Student: This Bacillota transposase presents a site where charged side chains lie among aromatic rings and exposed backbone. How does a binder satisfy such mixed chemistry?

Target: MIQIDDAGSGSFVGGTCIGFYRPETNEYYFDIIPVELYAIDNFKKKLYLDNVVEIAKKAFKALKVNQHETIEICRGYMFEKLKPWLTDNGFCWYVTQITGRIQEVVEKNFELYTIKLGLPEEYIKYTRYPFHFHKLLRWVLSDYSNRIPLCKVGWKSWQKLKDITPSISYAKMEHVNYYCLKCGKRIRKGSNVAVLKFYSNQLNYIYLHKGCEVQHLKAGDAAMPAQPLR

Starting 82-residue minibinder: DEREERERAFLIEILRAAVAFAERIGSESVASLRELLADVENDDIRVRSAFDQLNFIRMDSDDATSSFIDRALVAFAEAESQ

Folding the sequences together gives this model.
């Protein structure tokens, strides 16, 4: 029997982890849908869903899955193209709640993947839902030119937010236990900071070390983002 | 288990409010929200997967519905982030 699950389908940052697990043998396989398949044209064509099928073909070969094994699939839209492929290839499948070892496989490996992308482990470790949109958006806007290529920019509501240009002000840091989201190092209370302010569907503040804000300076004076998408 | 059950109850509250909001304004997202609510109420989807799916619905929604859902998700995510 093979269980199939995903993690990170709701994360603005990164691709999506697809996992496969055989409980009888404790064998697993996982792969990451590359974020490039979430670019505007690729996402509109649903190429990320086609990639799920390609991952499944590799997983079934690696796990030596036979047509007598029942396939359990988690609920969600990620498997829309996988289901007809399974039927066409003679597999018996059904949708059910997936829990246990496979949940650990997909969730842990998605977290590790995002840490490799540059998300600070401390930034996601102390959050109940570490991939909620505004937490990730603040991280992305702290170093826009380097981080926007790592994002699911084909999402409809991103198009409505892509022109955000945070305003910059300067202050003394009044709070403790803050980290600069650009360099990842601690901000000391009383130090000079750049404060980025922007509105999405709520007011957001980002605190950076003075000097880390260079890309947010006015065009012609310093590097400014020319466009969120290129 | 006990934590997950509290999170599931909170998610049901969010989804019920979001469905009511989406219905009131005639949002195209109402059908997706109703389906997800049913899945959560019937315990047919695990909580983390439901949060991911709700965030995807938010990203694909009209501005008003997206703002409503996003405020609820932020409040949930940041209430115990310390």
């Amino acid at each position: 029997m093979i269980q199939i699950d995903d993690a990170g389908s709701g994360s603005f940052v990164g691709g999506t982890c697809i996992g496969f697990y055989r409980p009888e043998t404790n064998e697993y396989y996982f792969d990451i849908i590359p974020v490039e398949l979430y670019a505007i044209d690729n996402f509109k064509k649903k190429l990320y869903l086609d990639n799920v099928v390609e991952i499944a073909k590799k997983a079934f070969k690696a796990l030596k899955v036979n047509q007598h094994e029942t396939i359990e699939i988690c609920r969600g839209y990620m498997f829309e193209k996988l289901k007809p492929w399974l039927t066409d290839n003679g597999f018996c499948w059904y949708v059910t709640q997936i829990t246990g070892r496979i949940q650990e496989v997909v969730e842990k490996n998605f977290e590790l993947y995002t840490i490799k992308l540059g998300l600070p482990e401390e930034y996601i470790k102390y959050t109940r839902y570490p991939f909620h949109f505004h937490k990730l958006l603040r991280w992305v806007l702290s170093d826009y030119s380097n981080r926007i290529p790592l994002c699911k920019v084909g999402w409809k509501s991103w198009q409505k937010l892509k022109d955000i240009t945070p305003s910059i002000s300067y202050a003394k840091m009044e709070h403790v236990n803050y980290y600069c989201l650009k360099c990842g190092k601690r901000i000391r209370k009383g130090s000079n900071v750049a404060v980025l302010k922007f509105y999405s569907n709520q007011l957001n503040y980002i605190y950076l070390h003075k000097g880390c804000e260079v890309q947010h300076l006015k065009a012609g004076d310093a590097a400014m983002p020319a466009q969120p998408l290129r | 288990d006990e934590r997950e059950e509290r999170e599931r109850a909170f998610l049901i509250e969010i989804l019920r409010a979001a469905v009511a909001f989406a219905e009131r304004i005639g949002s195209e997202s109402v059908a997706s929200l109703r389906e997800l609510l049913a899945d959560v109420e019937n315990d047919d989807i695990r909580v983390r997967s439901a949060f991911d799916q709700l965030n995807f619905i938010r990203m694909d929604s009209d501005d008003a519905t997206s703002s409503f859902i996003d405020r609820a998700l932020v409040a949930f995510a940041e209430a115990e982030s310390q």

Tutor: We can compare designs, each made by substituting binder residues in the parent sequence, the best so far. All structures and outcomes here are computed, not measured.

Student: Binder Ile45 touches target Arg75 and Gln97, while binder Arg48 lies against target Glu107 and binder Phe51 against target Tyr129. What is predicted for Ile45Gln, Arg48Asn and Phe51Trp together?

Tutor: Decline, and a large one. No reliable bound structure emerges, so no single substitution can be blamed.

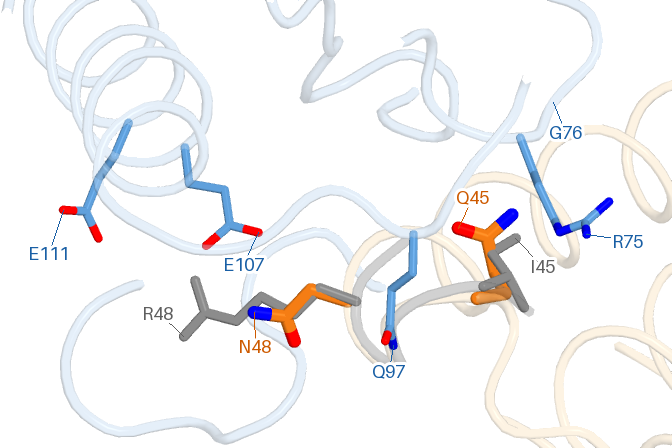
Arg48Asn and Ile45Gln near target Arg75, Gln97 and Glu107, with old side chains gray, new ones orange and target residues blue. These views use one predicted model apiece and draw its polar contacts as dashes; the text follows the consensus of the predictions, so the two can differ.

Student: Binder Asp52 rests on target Gly10 and hydrogen-bonds to target Tyr129. Would Asp52Tyr hurt the predicted grip?

Tutor: Yes, severely. The complex becomes uncertain, perhaps because a bulky ring cannot fit against the target's glycine-rich loop.

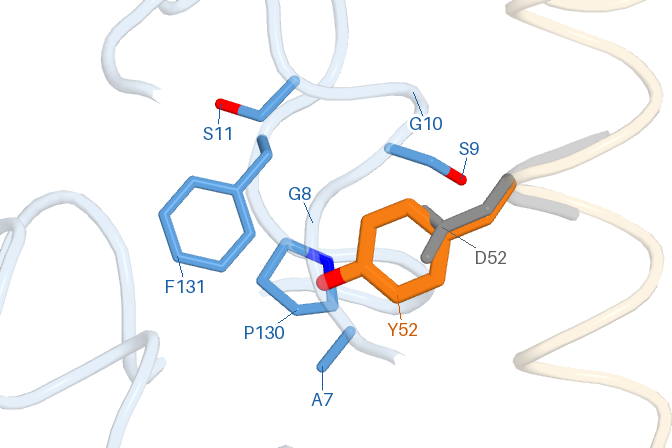
Asp52Tyr beside target Gly8, Ser9 and Gly10.

Student: Binder Asp39 and Asp44 touch target Arg75, Asp44 through a salt bridge. Consider Asp39Leu, Asp44Leu and Phe51Lys, which replaces the ring against target Tyr129. Do they raise, lower or preserve predicted binding?

Tutor: They lower it greatly, leaving no dependable pose. Leucine cannot pair with arginine's charge, though the lost ring may matter too.

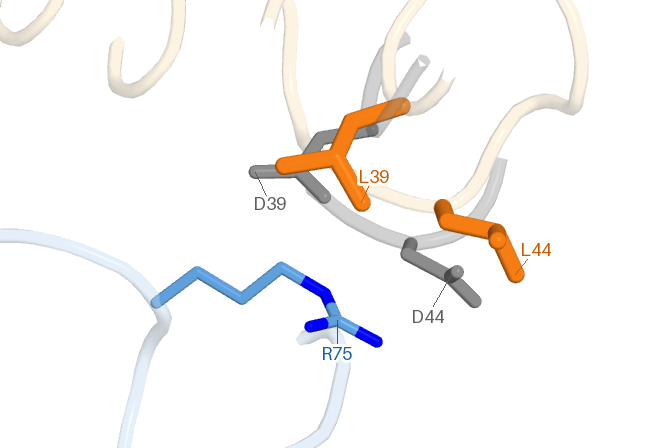
Asp44Leu and Asp39Leu near target Arg75.

Student: Binder Asp70 hydrogen-bonds to target His134 and Asn201. Would Asp70His be preferred over the parent sequence?

Tutor: No, the parent is predicted to bind far better. The variant finds no convincing placement, suggesting that this spot needs a compact hydrogen-bond acceptor.

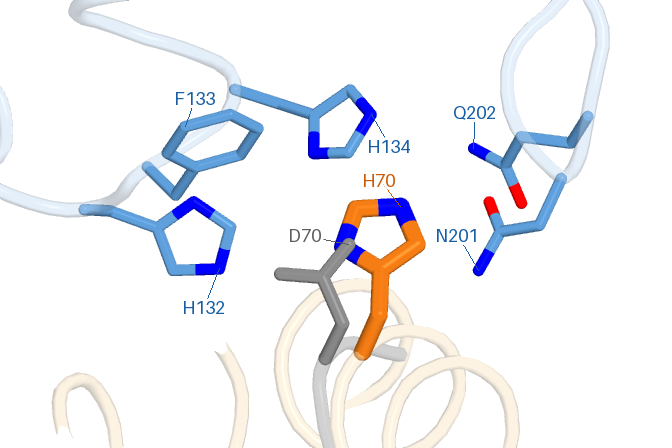
Asp70His near target His134 and Asn201.

Student: Binder Phe76 has no consistent target contact. Does Phe76Gln strengthen the modelled hold?

Tutor: No, it stays roughly where it was. Glutamine makes no lasting contact either, and a few interactions lost elsewhere cost little.

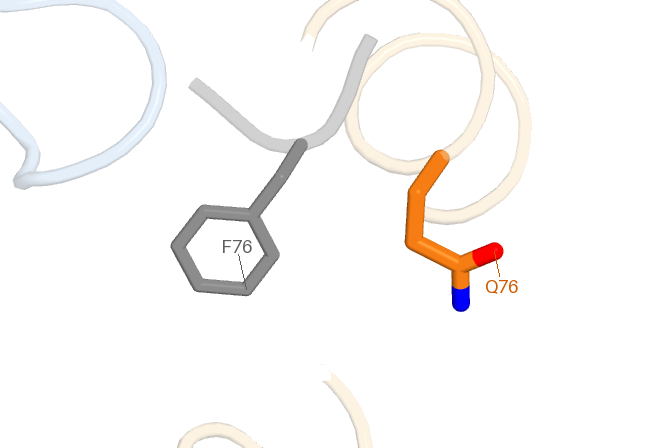
Phe76Gln, with the old binder laid onto the new pose and no target residue close enough to draw.

Student: Binder Arg46 forms salt bridges with target Asp5 and Glu107. Would ordering Arg46Gly give me a better binder?

Tutor: No, a predicted equivalent. Glycine merely grazes target Gln97, so the contacts don't explain this tolerance. Exposed salt bridges may gain little over contact with water.

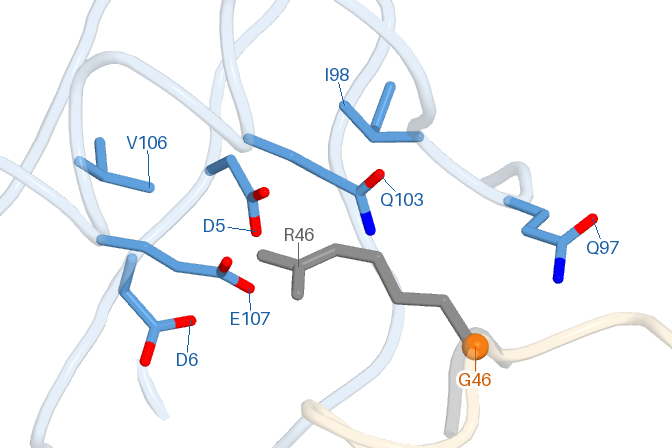
Arg46Gly near target Asp5, Gln97 and Glu107.

Student: Back to binder Asp39, against target Arg75. How would you sum up the prediction for Asp39Asn?

Tutor: Improvement. Asparagine touches the same arginine, so the contacts offer no reason, although removing a charge might ease repulsion among the binder's acidic residues. This becomes the parent sequence.

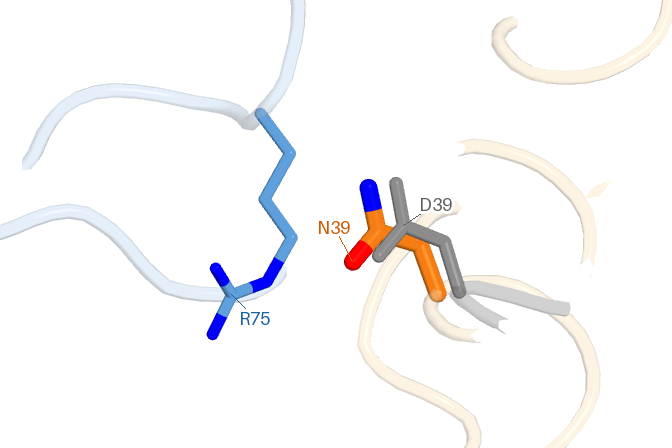
Asp39Asn beside target Arg75.

Student: Binder Asp44 pairs with target Arg75, binder Asn55 bonds to target Gly10's backbone, and binder Val74 touches target His134 and Gln202. Would Asp44Glu, Asn55Gln and Val74Asp hurt the grip?

Tutor: No, they are predicted to improve it, and all carry forward. Glu44 keeps the salt bridge, and the longer Gln55 also reaches target Phe131's backbone. Asp74 pairs with target Arg138 and hydrogen-bonds to target Gln202. Better polar matching is plausible, but the credit cannot be divided.

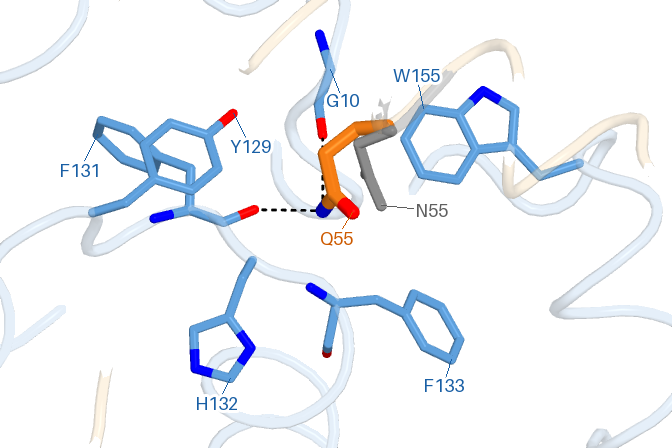
Asn55Gln among target Gly10, Tyr129, Phe131 and His132.

Student: Binder Arg58 lies on target Phe133 and hydrogen-bonds to target Ser157. What does Arg58Met do to predicted binding?

Tutor: It raises it, and Met58 stays. The hydrogen bond goes but the ring contact remains. Methionine probably covers that greasy surface without the cost of partly burying a charge.

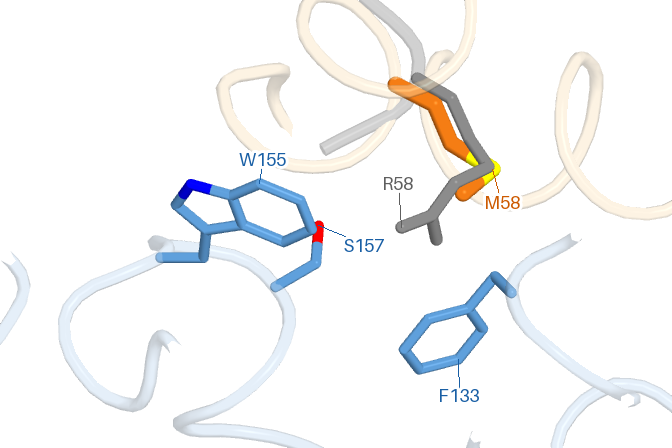
Arg58Met near target Phe133, Trp155 and Ser157.

Student: Binder Asp60 only brushes target Lys156. Would Asp60Asn be preferred for engaging the target?

Tutor: Yes, it is predicted to bind better and joins the parent sequence. Asn60 settles against target Phe43 and Trp155 and hydrogen-bonds to target Lys156's backbone. A neutral amide likely suits aromatic neighbours better, and unlike aspartate it can donate a hydrogen bond.

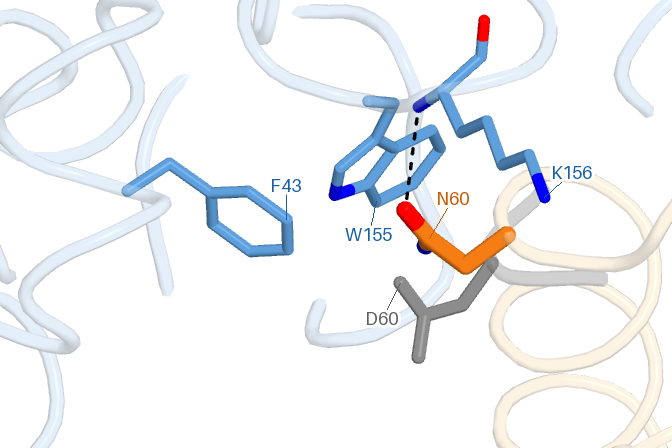
Asp60Asn near target Phe43, Trp155 and Lys156.

Student: Binder Gln53 bonds to target Arg75's backbone, binder Ser67 now has no regular partner, and binder Ala77 touches target His132. Do Gln53His, Ser67Arg and Ala77Val tighten the hold?

Tutor: No, predicted binding hardly moves, so the parent stays. His53 trades the bond for contact with target Tyr77, Arg67 finds no stable partner, and Val77 still meets target His132.

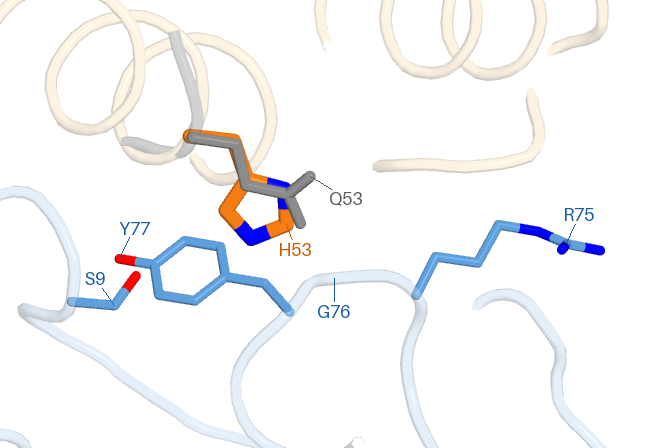
Gln53His near target Arg75 and Tyr77.

Student: Binder Asp52 now bonds to target Gly8's backbone and rests on target Gly10. Would Asp52Ala be a better binder to order?

Tutor: No, an equivalent one by prediction. Alanine scarcely reaches the loop. Given the tyrosine result in an earlier parent, size seems to matter more here than the hydrogen bond.

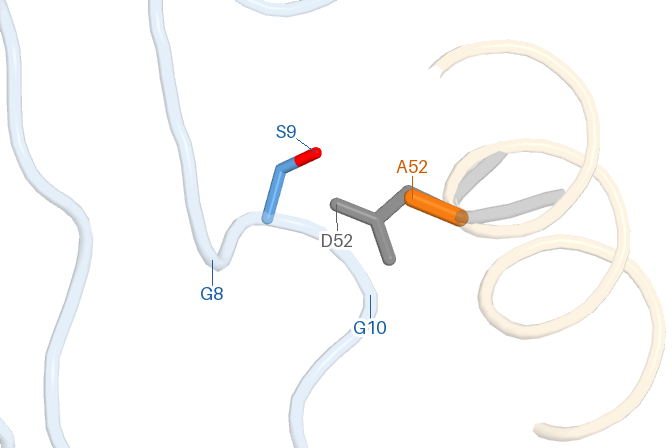
Asp52Ala beside target Gly8, Ser9 and Gly10.

Student: Binder Glu7 engages target Arg128 and Tyr129, binder Met59 lies against target Phe133, Trp155 and Ser157, and binder Ser61 skims target Lys156 and Ser157. Your prediction for Glu7Ser, Met59Leu and Ser61Gln?

Tutor: Decline. Ser7 loses the salt bridge and the tyrosine contact. Leu59 keeps its packing but loses a backbone bond to target Lys156, and Gln61 just grazes target Lys160. Losing Glu7 is a plausible cause, but it is not isolated.

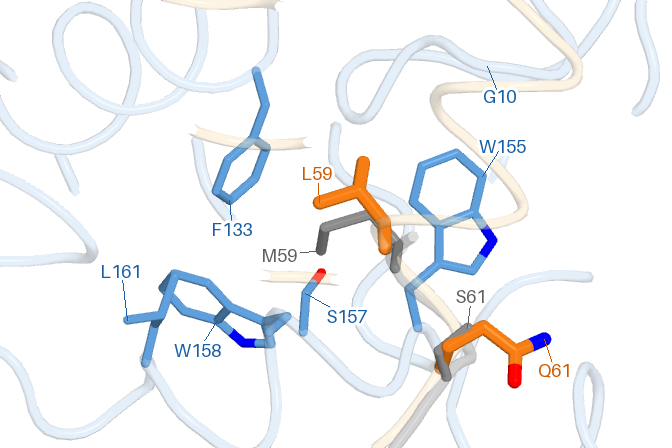
Met59Leu and Ser61Gln near target Phe133, Trp155 and Ser157.

Student: Would Gln53His alone, replacing the side chain bonded to target Arg75's backbone, hurt the grip?

Tutor: No, predicted binding holds steady. Histidine again leans on target Tyr77, which may offset the lost bond.

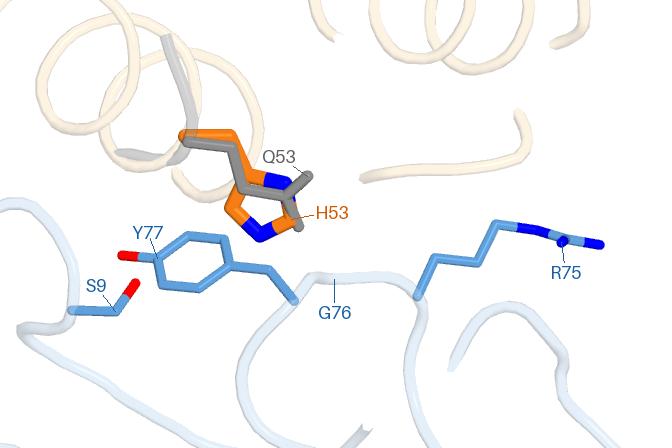
Gln53His alone, near target Arg75, Gly76 and Tyr77.

Student: Consider Ser67Arg alone, where serine lacks a lasting contact. Does predicted binding rise, fall or hold?

Tutor: It holds. Position 67 now touches target Asn201 and bonds to it through backbone, apparently adding little.

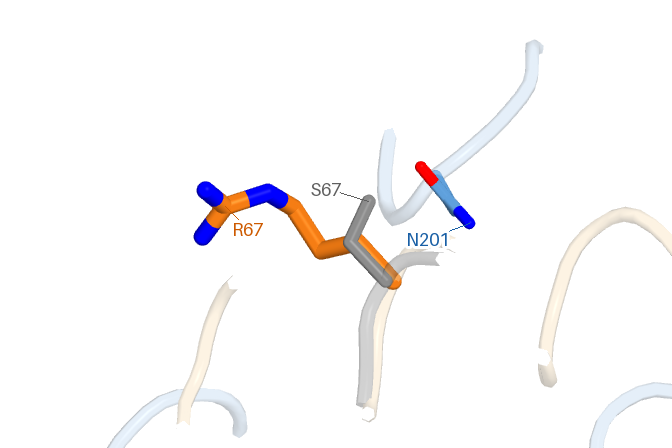
Ser67Arg beside target Asn201.

Student: Binder Glu7 pairs with target Arg128, binder Glu44 with target Arg75, and binder Gln55 bonds to the backbone of target Gly10, Phe131 and Phe133. Would Glu7Arg, Glu44Asp and Gln55Asn be preferred together?

Tutor: No, the parent is predicted to bind better. Asp44 keeps its contacts, but Arg7 hardly meets the like-charged target Arg128. The shorter Asn55 loses the bonds to both phenylalanines while gaining one to target Tyr129. Lost charge pairing or lost reach could be responsible.

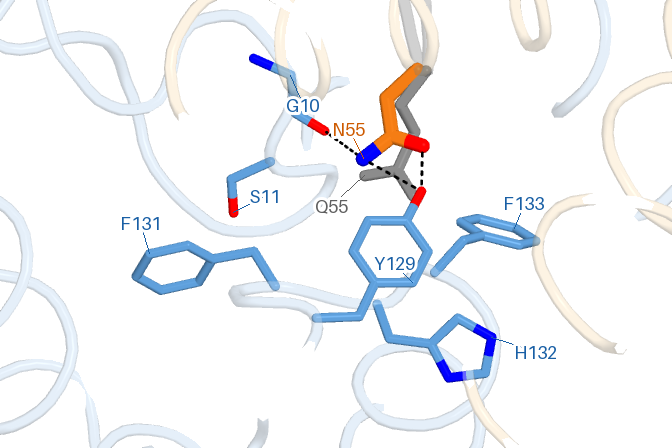
Gln55Asn near target Gly10, Tyr129, Phe131 and Phe133.

Student: Binder Arg71 lies against target Asn201. Does Arg71Glu strengthen binding?

Tutor: No, the prediction is about the same. Glutamate makes only glancing contact there, suggesting that this position contributes little.

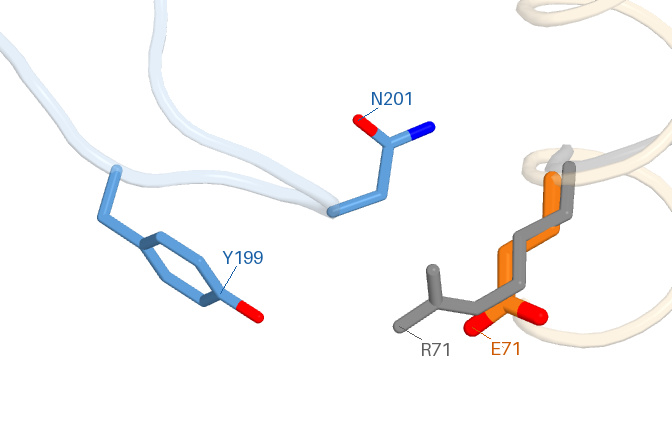
Arg71Glu near target Tyr199 and Asn201.

Student: Which design is best overall?

Tutor: The one carrying Asp39Asn, Asp44Glu, Asn55Gln, Arg58Met, Asp60Asn and Val74Asp. It is predicted to bind far better than the start, with a confidently modelled interface.

Final sequence: DEREERERAFLIEILRAAVAFAERIGSESVASLRELLANVENDEIRVRSAFDQLQFIMMNSDDATSSFIDRALDAFAEAESQ

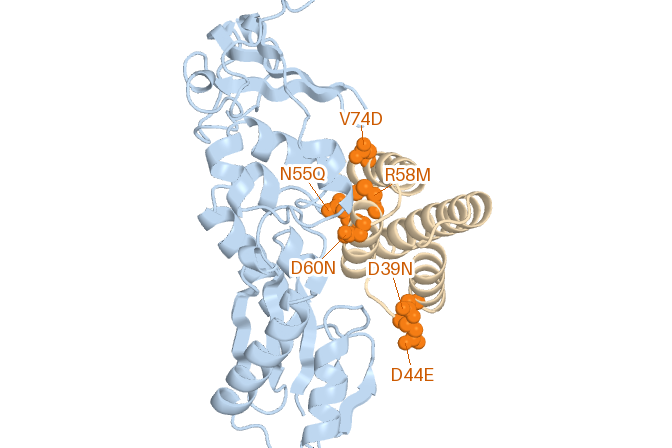
The final complex, with the target pale blue, the binder pale orange and side chains differing from the start as orange spheres.

Student: So what does this target want?

Tutor: The predictions favor uncharged side chains on the target's aromatic patch of Phe43, Phe133 and Trp155. Binder Met58 and Asn60 each help there, alongside the retained Phe56 and Met59. They also favor asparagine at binder position 39 and a compact aspartate at 70, facing target His134 and Asn201.

Grouped substitutions give more tentative support to binder Gln55 for reaching target backbone, and to acidic residues at binder positions 7, 44 and 74, facing target Arg128, Arg75 and the His132 region respectively. Binder Phe51 on target Tyr129 seems worth keeping, though it is never changed alone.

Binder positions 46, 53, 67, 71 and 76 tolerate the substitutions tried. The clearest things to avoid, by prediction, are a bulky ring at binder position 52 and histidine at 70.